Designing an antibody Fv against a DUF5666 domain-containing protein

The target was a DUF5666 domain-containing protein from Pseudomonadota: MSLRSTAILVAALAIAAGTATAWAHHGWSWAEAEQMQLRGVVKQVQIAPPHPWLDVQTADDGLWRVELGNPSQTQRAGFVEGSAKPGDAVVATGNRSQDRAEKRMKAVQISVGGKTYDIYPERIRR

The starting Fv was: VH: QVQLQQSGAELVKPGASVKISCKASGYTFTYAAMNWVKQRPGKGLEWIGQINPGRGSTNYNGKFKGKATLTADKSSSTAYMQFSSLTSEDSAVYFCARSYDDDDVFFDYWGQGTTLTVSS VL: DIQMTQTTSSLSASLGDRVSISCRASQDIDDQLNWYQQKPDGTVKLLIHYAKYLNSGVPSRFSGSGFGTDYSLTITNLEQEDIATYFCQQSKEEPVTFGAGTKLEIK

The two are predicted to dock like this:
Amino acid sequence: MSLRSTAILVAALAIAAGTATAWAHHGWSWAEAEQMQLRGVVKQVQIAPPHPWLDVQTADDGLWRVELGNPSQTQRAGFVEGSAKPGDAVVATGNRSQDRAEKRMKAVQISVGGKTYDIYPERIRR
Amino acid sequence: QVQLQQSGAELVKPGASVKISCKASGYTFTYAAMNWVKQRPGKGLEWIGQINPGRGSTNYNGKFKGKATLTADKSSSTAYMQFSSLTSEDSAVYFCARSYDDDDVFFDYWGQGTTLTVSS
Amino acid sequence: DIQMTQTTSSLSASLGDRVSISCRASQDIDDQLNWYQQKPDGTVKLLIHYAKYLNSGVPSRFSGSGFGTDYSLTITNLEQEDIATYFCQQSKEEPVTFGAGTKLEIK
């Protein structure tokens, strides 16, 4: 988002450059490239620099730190104070830490409180 | 405490190559990007590029493509910048600088700088 | 590339003063503007990121403001340790670029 937040994907045609994987911005250096979905209950929310975050309690995989975008990017996605509260059910889509002992992910999309927030819309995989 | 310790000053001749190191401590090296910045007297600061140590992927300012090569050694938590075909225009202080995420390029910790002098 | 302009190259002020350092981007950078302090010994520190968020450990007498293309760093109650050169930097698009710097001196 901030530098080149756009992942350049190979569309089926017309793009004259090489493949998106050859020219795309890579994900976060600490996170795996593959996206995963995390389901749980919000335990804590912090809307503060440098990155807003949620603590999410899962049923069988412990407590996870879910990081959002930078403050400007998170606000532009519509995620503000009050968007999530302790006790809310949440689904986070994002990229987990490469260190599998660390329960941490960078969220590209969050669903909570009946709303879906696209934190990094160009990085969302279906 | 996060620290970035750079290798010492270099005095080299035109046409030579040089490799500058930046050893990181106080955080998990693969969790942040490492950037390099050039400072010439009176010319301000120029971003050279970044490396993502976890994947080894690099992203360069086009001005420095073919001139600078960024690498990282995860086992020693050290980032490297190599210059080839040095000229007097390469004389500068070079900083390594950490960014929190590779999409969030603000430099929260800086090395002490490495002075490179290219003298004929 | 996005050009960052700091029109004031040097600035003299007295202890206790309030000073403001301006930075203009050649296009809208959506608050993706950072401020750095370089001390005379060459050391560089982040002061402010995303236009107005103070980095950890930075005194509250520093503040950032602005939007769009026009940004400012304000230092209140100027202290001797504030002798430094101040750089703005945009992170909206690659390559990230810096202003030429504003050198602050205490008279």

All structures and binding outcomes below were computed, and none was measured by experiment.

The first variant combined heavy chain (HC) p.Asp101Glu with light chain (LC) p.Asp30Ser and p.Lys92Glu, numbered sequentially along each chain. In CDR-H3, Asp101 had contacted target Trp28 and His51 and formed a salt bridge with Lys106, close to the like-charged Glu67. LC Asp30 had paired with target Arg76, while LC Lys92 had no steady partner. The variant was predicted to bind more strongly than the starting design, and all three mutations were kept.

HC Glu101 retained the old contacts and added packing against target His51. LC Ser30 only grazed target Ser72, and the salt bridge to Arg76 passed to LC Glu92 in CDR-L3. The added packing or the relocated charge pair could have helped, but this variant did not separate them.

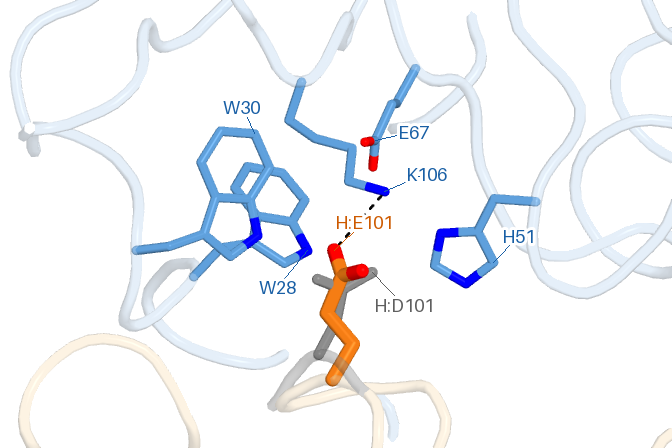
HC p.Asp101Glu, with the old side chain gray, the new one orange, and target Trp28, Trp30, His51, Glu67 and Lys106 blue. These views use one predicted model apiece and draw its polar contacts as dashes; only those that persist from model to model count as bonds in the text.

Next came HC p.Tyr100Val with LC p.Tyr53Ser and p.Glu94Asp. HC Tyr100 had rested on target Pro50 and His51, LC Tyr53 on Pro49, and LC Glu94 on Ala22. In the predictions, this mutant looked like a large step backward, and it was dropped. It could not be placed reliably on the target. All three side chains became shorter, so lost packing was a plausible cause.

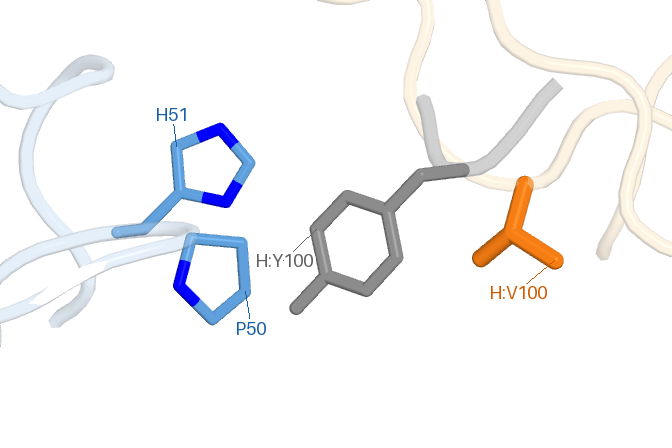
HC p.Tyr100Val beside target Pro50 and His51.

LC p.Ser91Thr changed a CDR-L3 residue that had only brushed target Trp23. With threonine in place, predicted binding was far weaker than for the best design so far, so serine stayed. No dependable complex emerged. The extra methyl group may have crowded the loop, but the faint original contact did not explain the loss.

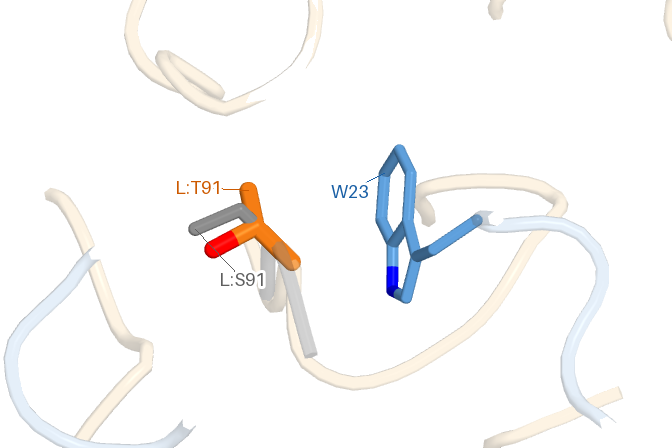
LC p.Ser91Thr near target Trp23, overlaid on the earlier design's pose.

HC p.Asp103Gly removed a CDR-H3 side chain that had lain against target Trp28 and Tyr120 and hydrogen-bonded to both. The variant was predicted to bind much less strongly and was discarded. Its position on the target was uncertain. A carboxylate can accept hydrogen bonds from tryptophan and tyrosine, and glycine probably gave these up while also loosening the loop.

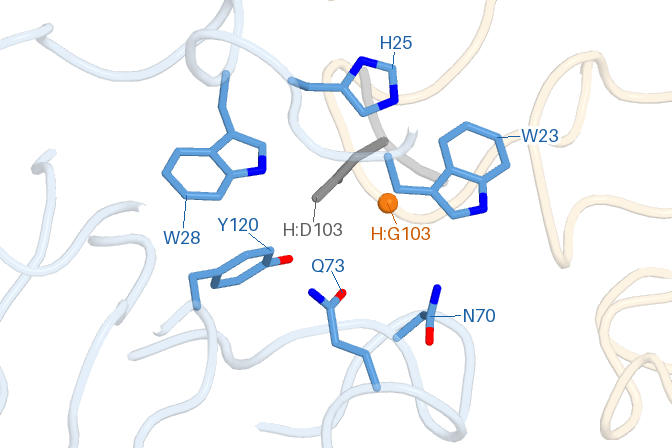
HC p.Asp103Gly near target Trp23, Trp28, Asn70 and Tyr120, overlaid on the earlier pose.

HC p.Asn52Ser shortened a CDR-H2 residue that had sat against target Ser29. Frankly, the modeled mutant looked like a major setback, and asparagine was retained. No convincing binding arrangement was found. Serine is also polar, which suggested that the reach or shape of asparagine mattered here.

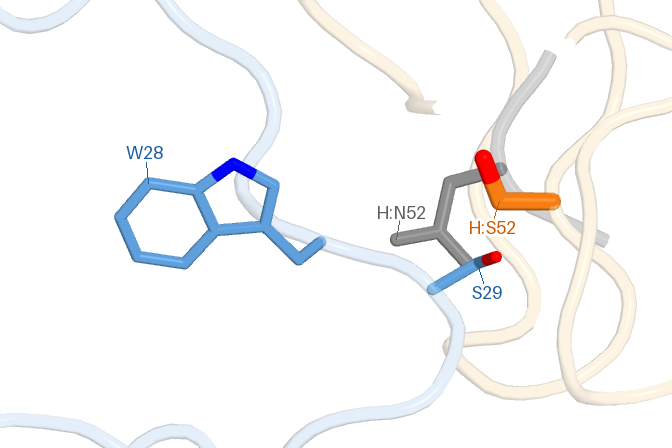
HC p.Asn52Ser beside target Trp28 and Ser29.

LC p.Glu92Lys restored the original lysine where glutamate had formed a salt bridge with target Arg76. With this mutation in place, computed binding was far weaker, so glutamate stayed. Lysine put a positive charge beside the arginine, and contacts shifted elsewhere: HC Tyr100 left target Pro50 and His51 for target Arg104, and HC Glu101 lost its packing on target Trp28. Trading attraction for repulsion probably unsettled the wider interface. This single reversal showed that the first variant depended on LC Glu92.

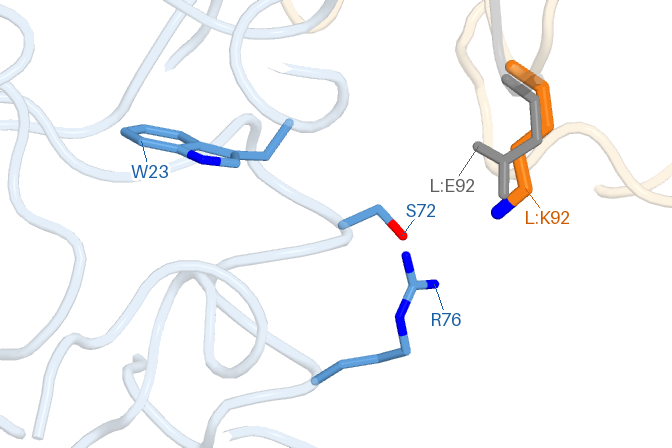
LC p.Glu92Lys with target Trp23, Ser72 and Arg76.

LC p.Tyr50Gly removed a CDR-L2 ring that had leaned on target Pro49 and Pro71. The variant was expected to bind far less strongly than the best design so far and was set aside. Its contacts could not be assigned with confidence. Aromatic rings pack well against prolines, and glycine presumably left that surface uncovered.

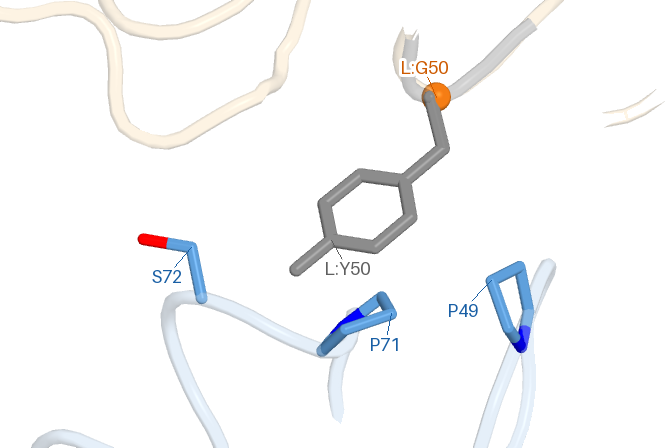
LC p.Tyr50Gly near target Pro49, Pro71 and Ser72, overlaid on the earlier pose.

Another variant joined HC p.Tyr31Lys and p.Asn52Ile with LC p.Glu94Tyr. In CDR-H1, Tyr31 had covered target Trp30, Gln98 and Asp99, with hydrogen bonds to the backbone of Trp30 and Asp99. HC Asn52 had touched target Ser29, and LC Glu94 target Ala22. The mutant looked much worse in the predictions and was not kept. It had no reliable placement. Losing the tyrosine ring or the asparagine might have contributed, but no single mutation could be blamed.

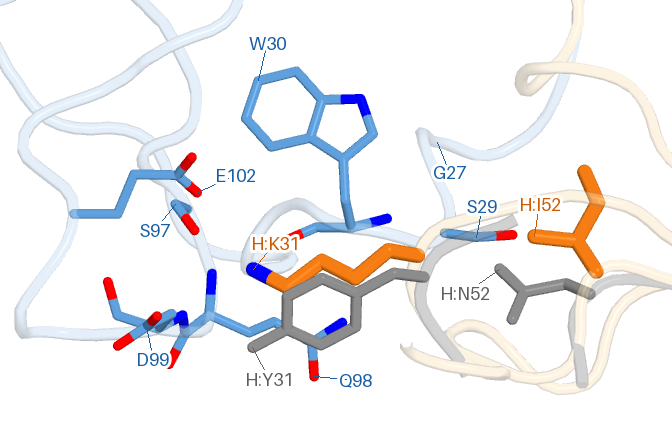
HC p.Tyr31Lys and p.Asn52Ile near target Ser29, Trp30, Gln98 and Asp99, overlaid on the earlier pose.

HC p.Asn52Thr was then tried with LC p.Gln32Pro and p.Glu92Thr. HC Asn52 had met target Ser29, and LC Glu92 target Arg76, while Gln32 in CDR-L1 had hydrogen-bonded to target Asn70 and touched Ser72. With these mutations in place, predicted binding was much weaker, and none was carried forward. The complex was poorly defined. Threonine could not preserve the salt bridge, and proline may have distorted CDR-L1, although their effects were not separable from that of losing HC Asn52.

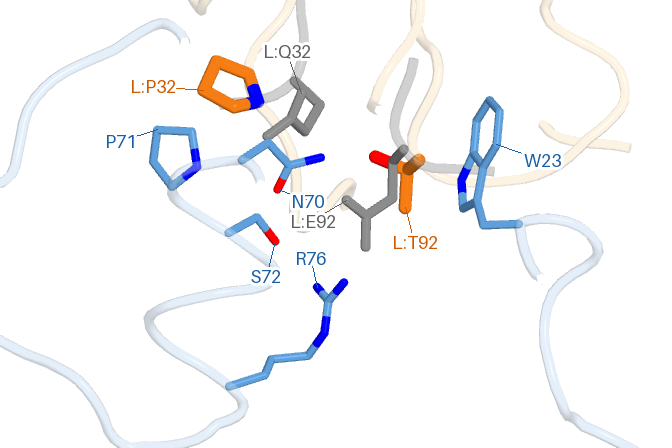
LC p.Gln32Pro and p.Glu92Thr near target Asn70, Ser72 and Arg76, overlaid on the earlier pose.

HC p.Ala32Arg and p.Ser57Glu came with LC p.Gln32Met. HC Ala32 had scarcely reached target Ser29, HC Ser57 had no lasting contact, and LC Gln32 had engaged target Asn70 and Ser72. The variant was predicted to bind more strongly than the best design so far and replaced it.

HC Arg32 still only skimmed target Ser29. In CDR-H2, Glu57 now lay against target His26, which also gained a hydrogen bond with the backbone of HC Thr58. LC Met32 fitted against target Asn70 and Ser72 without the former hydrogen bond, while the backbone of HC Asp103 gained one to Asn70. The wider footprint or methionine's flexible packing may have supplied the benefit.

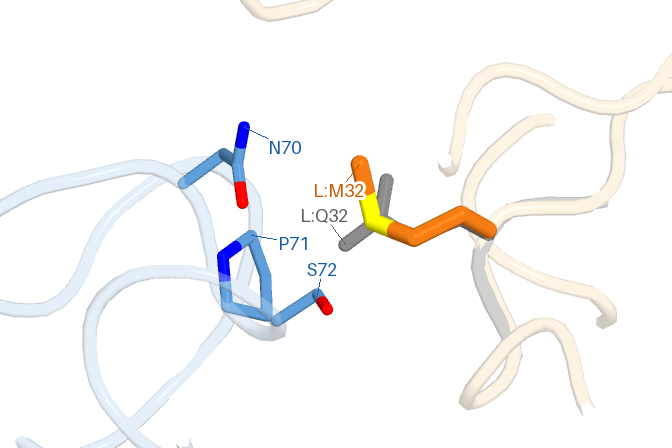
LC p.Gln32Met with target Asn70, Pro71 and Ser72, the old binder overlaid on the new pose.

LC p.Tyr53Gln replaced a CDR-L2 ring that had rested on target Pro49. The modeled mutant looked like an improvement and was kept. Glutamine touched the same proline, so the contacts did not explain the gain, though they suggested that this position needed no aromatic ring.

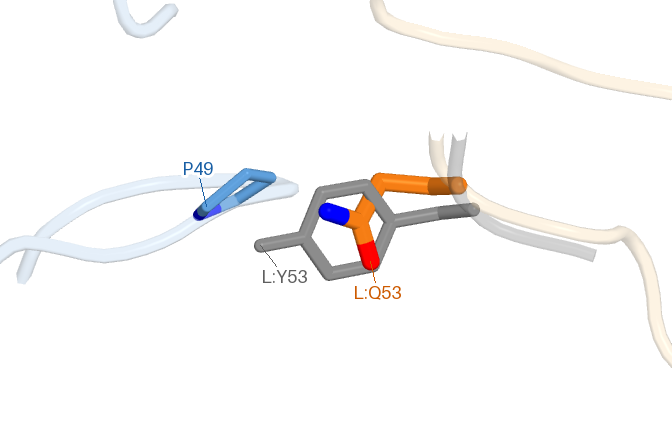
LC p.Tyr53Gln beside target Pro49.

HC p.Asp104Asn neutralized a CDR-H3 residue that had hydrogen-bonded to target His51 and pressed against His51 and Asn70. With asparagine in place, predicted binding was stronger, and this became the best design so far. HC Asn104 stayed against target Asn70 and now hydrogen-bonded to the backbone of Pro50, which HC Phe106 also contacted. Target His51 lost its contacts with HC Glu101 and bonded to HC Tyr100. Unlike a carboxylate, an amide can donate a hydrogen bond to a backbone carbonyl, which likely favored this arrangement.

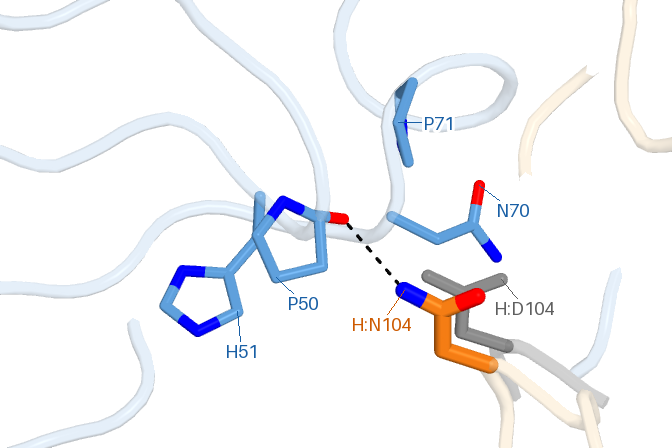
HC p.Asp104Asn with target Pro50, His51, Asn70 and Pro71.

LC p.Asn55Gln lengthened a CDR-L2 residue that had made no persistent target contact. The variant was predicted to bind about as strongly as the best design so far, and asparagine stayed. Glutamine found no partner either, probably because the position lay outside the interface.

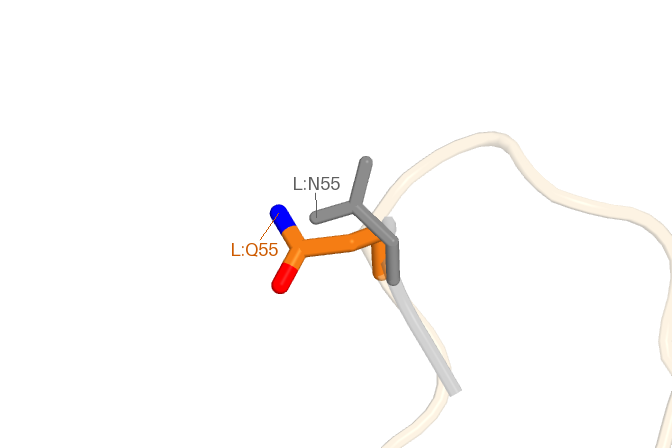
LC p.Asn55Gln, with no target residue near enough to be drawn.

HC p.Tyr100Arg and p.Glu101Asn were combined with LC p.Met32Ile. HC Tyr100 had contacted target Pro50 and His51, HC Glu101 had engaged target Trp28, Trp30 and Lys106, and LC Met32 had spanned target Asn70 to Ser72. By prediction, the mutant looked like a long step backward, and it was rejected. No trustworthy pose resulted. Loss of the ring, the Lys106 salt bridge or methionine's reach could each have mattered.

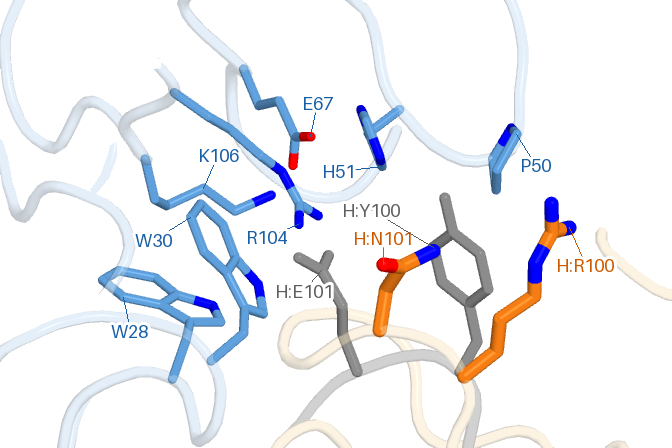
HC p.Glu101Asn and p.Tyr100Arg near target Trp28, Pro50, His51 and Lys106, overlaid on the earlier pose.

HC p.Asn59Thr and p.Glu101Tyr were tried with LC p.Ser30Glu. HC Asn59 and LC Ser30 had made only glancing contact with target His26 and Ser72, respectively, whereas HC Glu101 had held the salt bridge to target Lys106. With these mutations in place, computed binding was far weaker, and they were dropped. The binding geometry was unresolved. Replacing a paired charge with a bulky ring was a likely cause, though it was not tested alone.

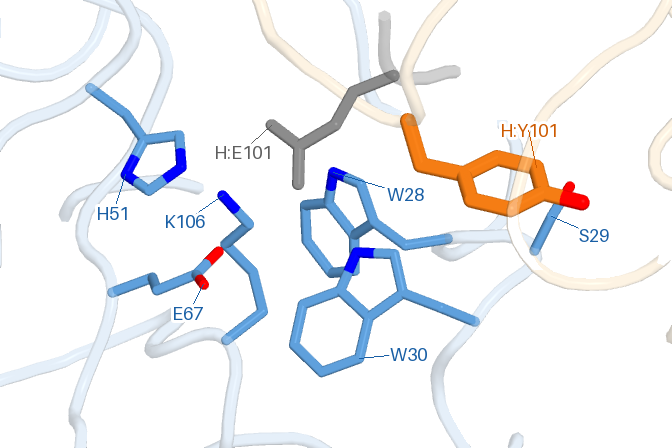
HC p.Glu101Tyr near target Trp28, Trp30, Glu67 and Lys106, overlaid on the earlier pose.

The best design overall carried HC p.Ala32Arg, p.Ser57Glu, p.Asp101Glu and p.Asp104Asn, with LC p.Asp30Ser, p.Gln32Met, p.Tyr53Gln and p.Lys92Glu. Its interface was modeled with confidence, and it was predicted to bind far better than the starting design.

Its sequence was: VH: QVQLQQSGAELVKPGASVKISCKASGYTFTYRAMNWVKQRPGKGLEWIGQINPGRGETNYNGKFKGKATLTADKSSSTAYMQFSSLTSEDSAVYFCARSYEDDNVFFDYWGQGTTLTVSS VL: DIQMTQTTSSLSASLGDRVSISCRASQDISDMLNWYQQKPDGTVKLLIHYAKQLNSGVPSRFSGSGFGTDYSLTITNLEQEDIATYFCQQSEEEPVTFGAGTKLEIK

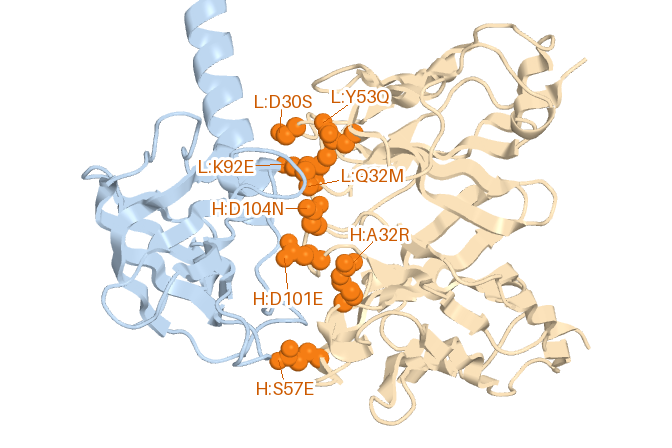
The final complex, with the target pale blue, the binder pale orange and side chains that differ from the start as orange spheres.

Against this target, the predictions favored acidic side chains opposite two basic residues, with HC Glu101 facing target Lys106 and LC Glu92 facing target Arg76. In CDR-H3 they also favored a hydrogen bond acceptor, Asp103, for target Trp28 and Tyr120, and a neutral donor, Asn104, for the target backbone at Pro50. The target's Pro49, Pro50 and Pro71 suited the rings of LC Tyr50 and HC Tyr100, although glutamine did better at LC position 53. HC Tyr31 covered target Trp30, and the flexible LC Met32 lay along target Asn70 to Ser72. Support for these two, and for HC Tyr100 and Glu101, came only from contacts and combined mutations.

The predictions disfavored a positive charge beside target Arg76 and glycine in place of HC Asp103 or LC Tyr50. They also disfavored even the conservative changes tried at HC Asn52 and LC Ser91, where modest contact with the target did not mean freedom to mutate.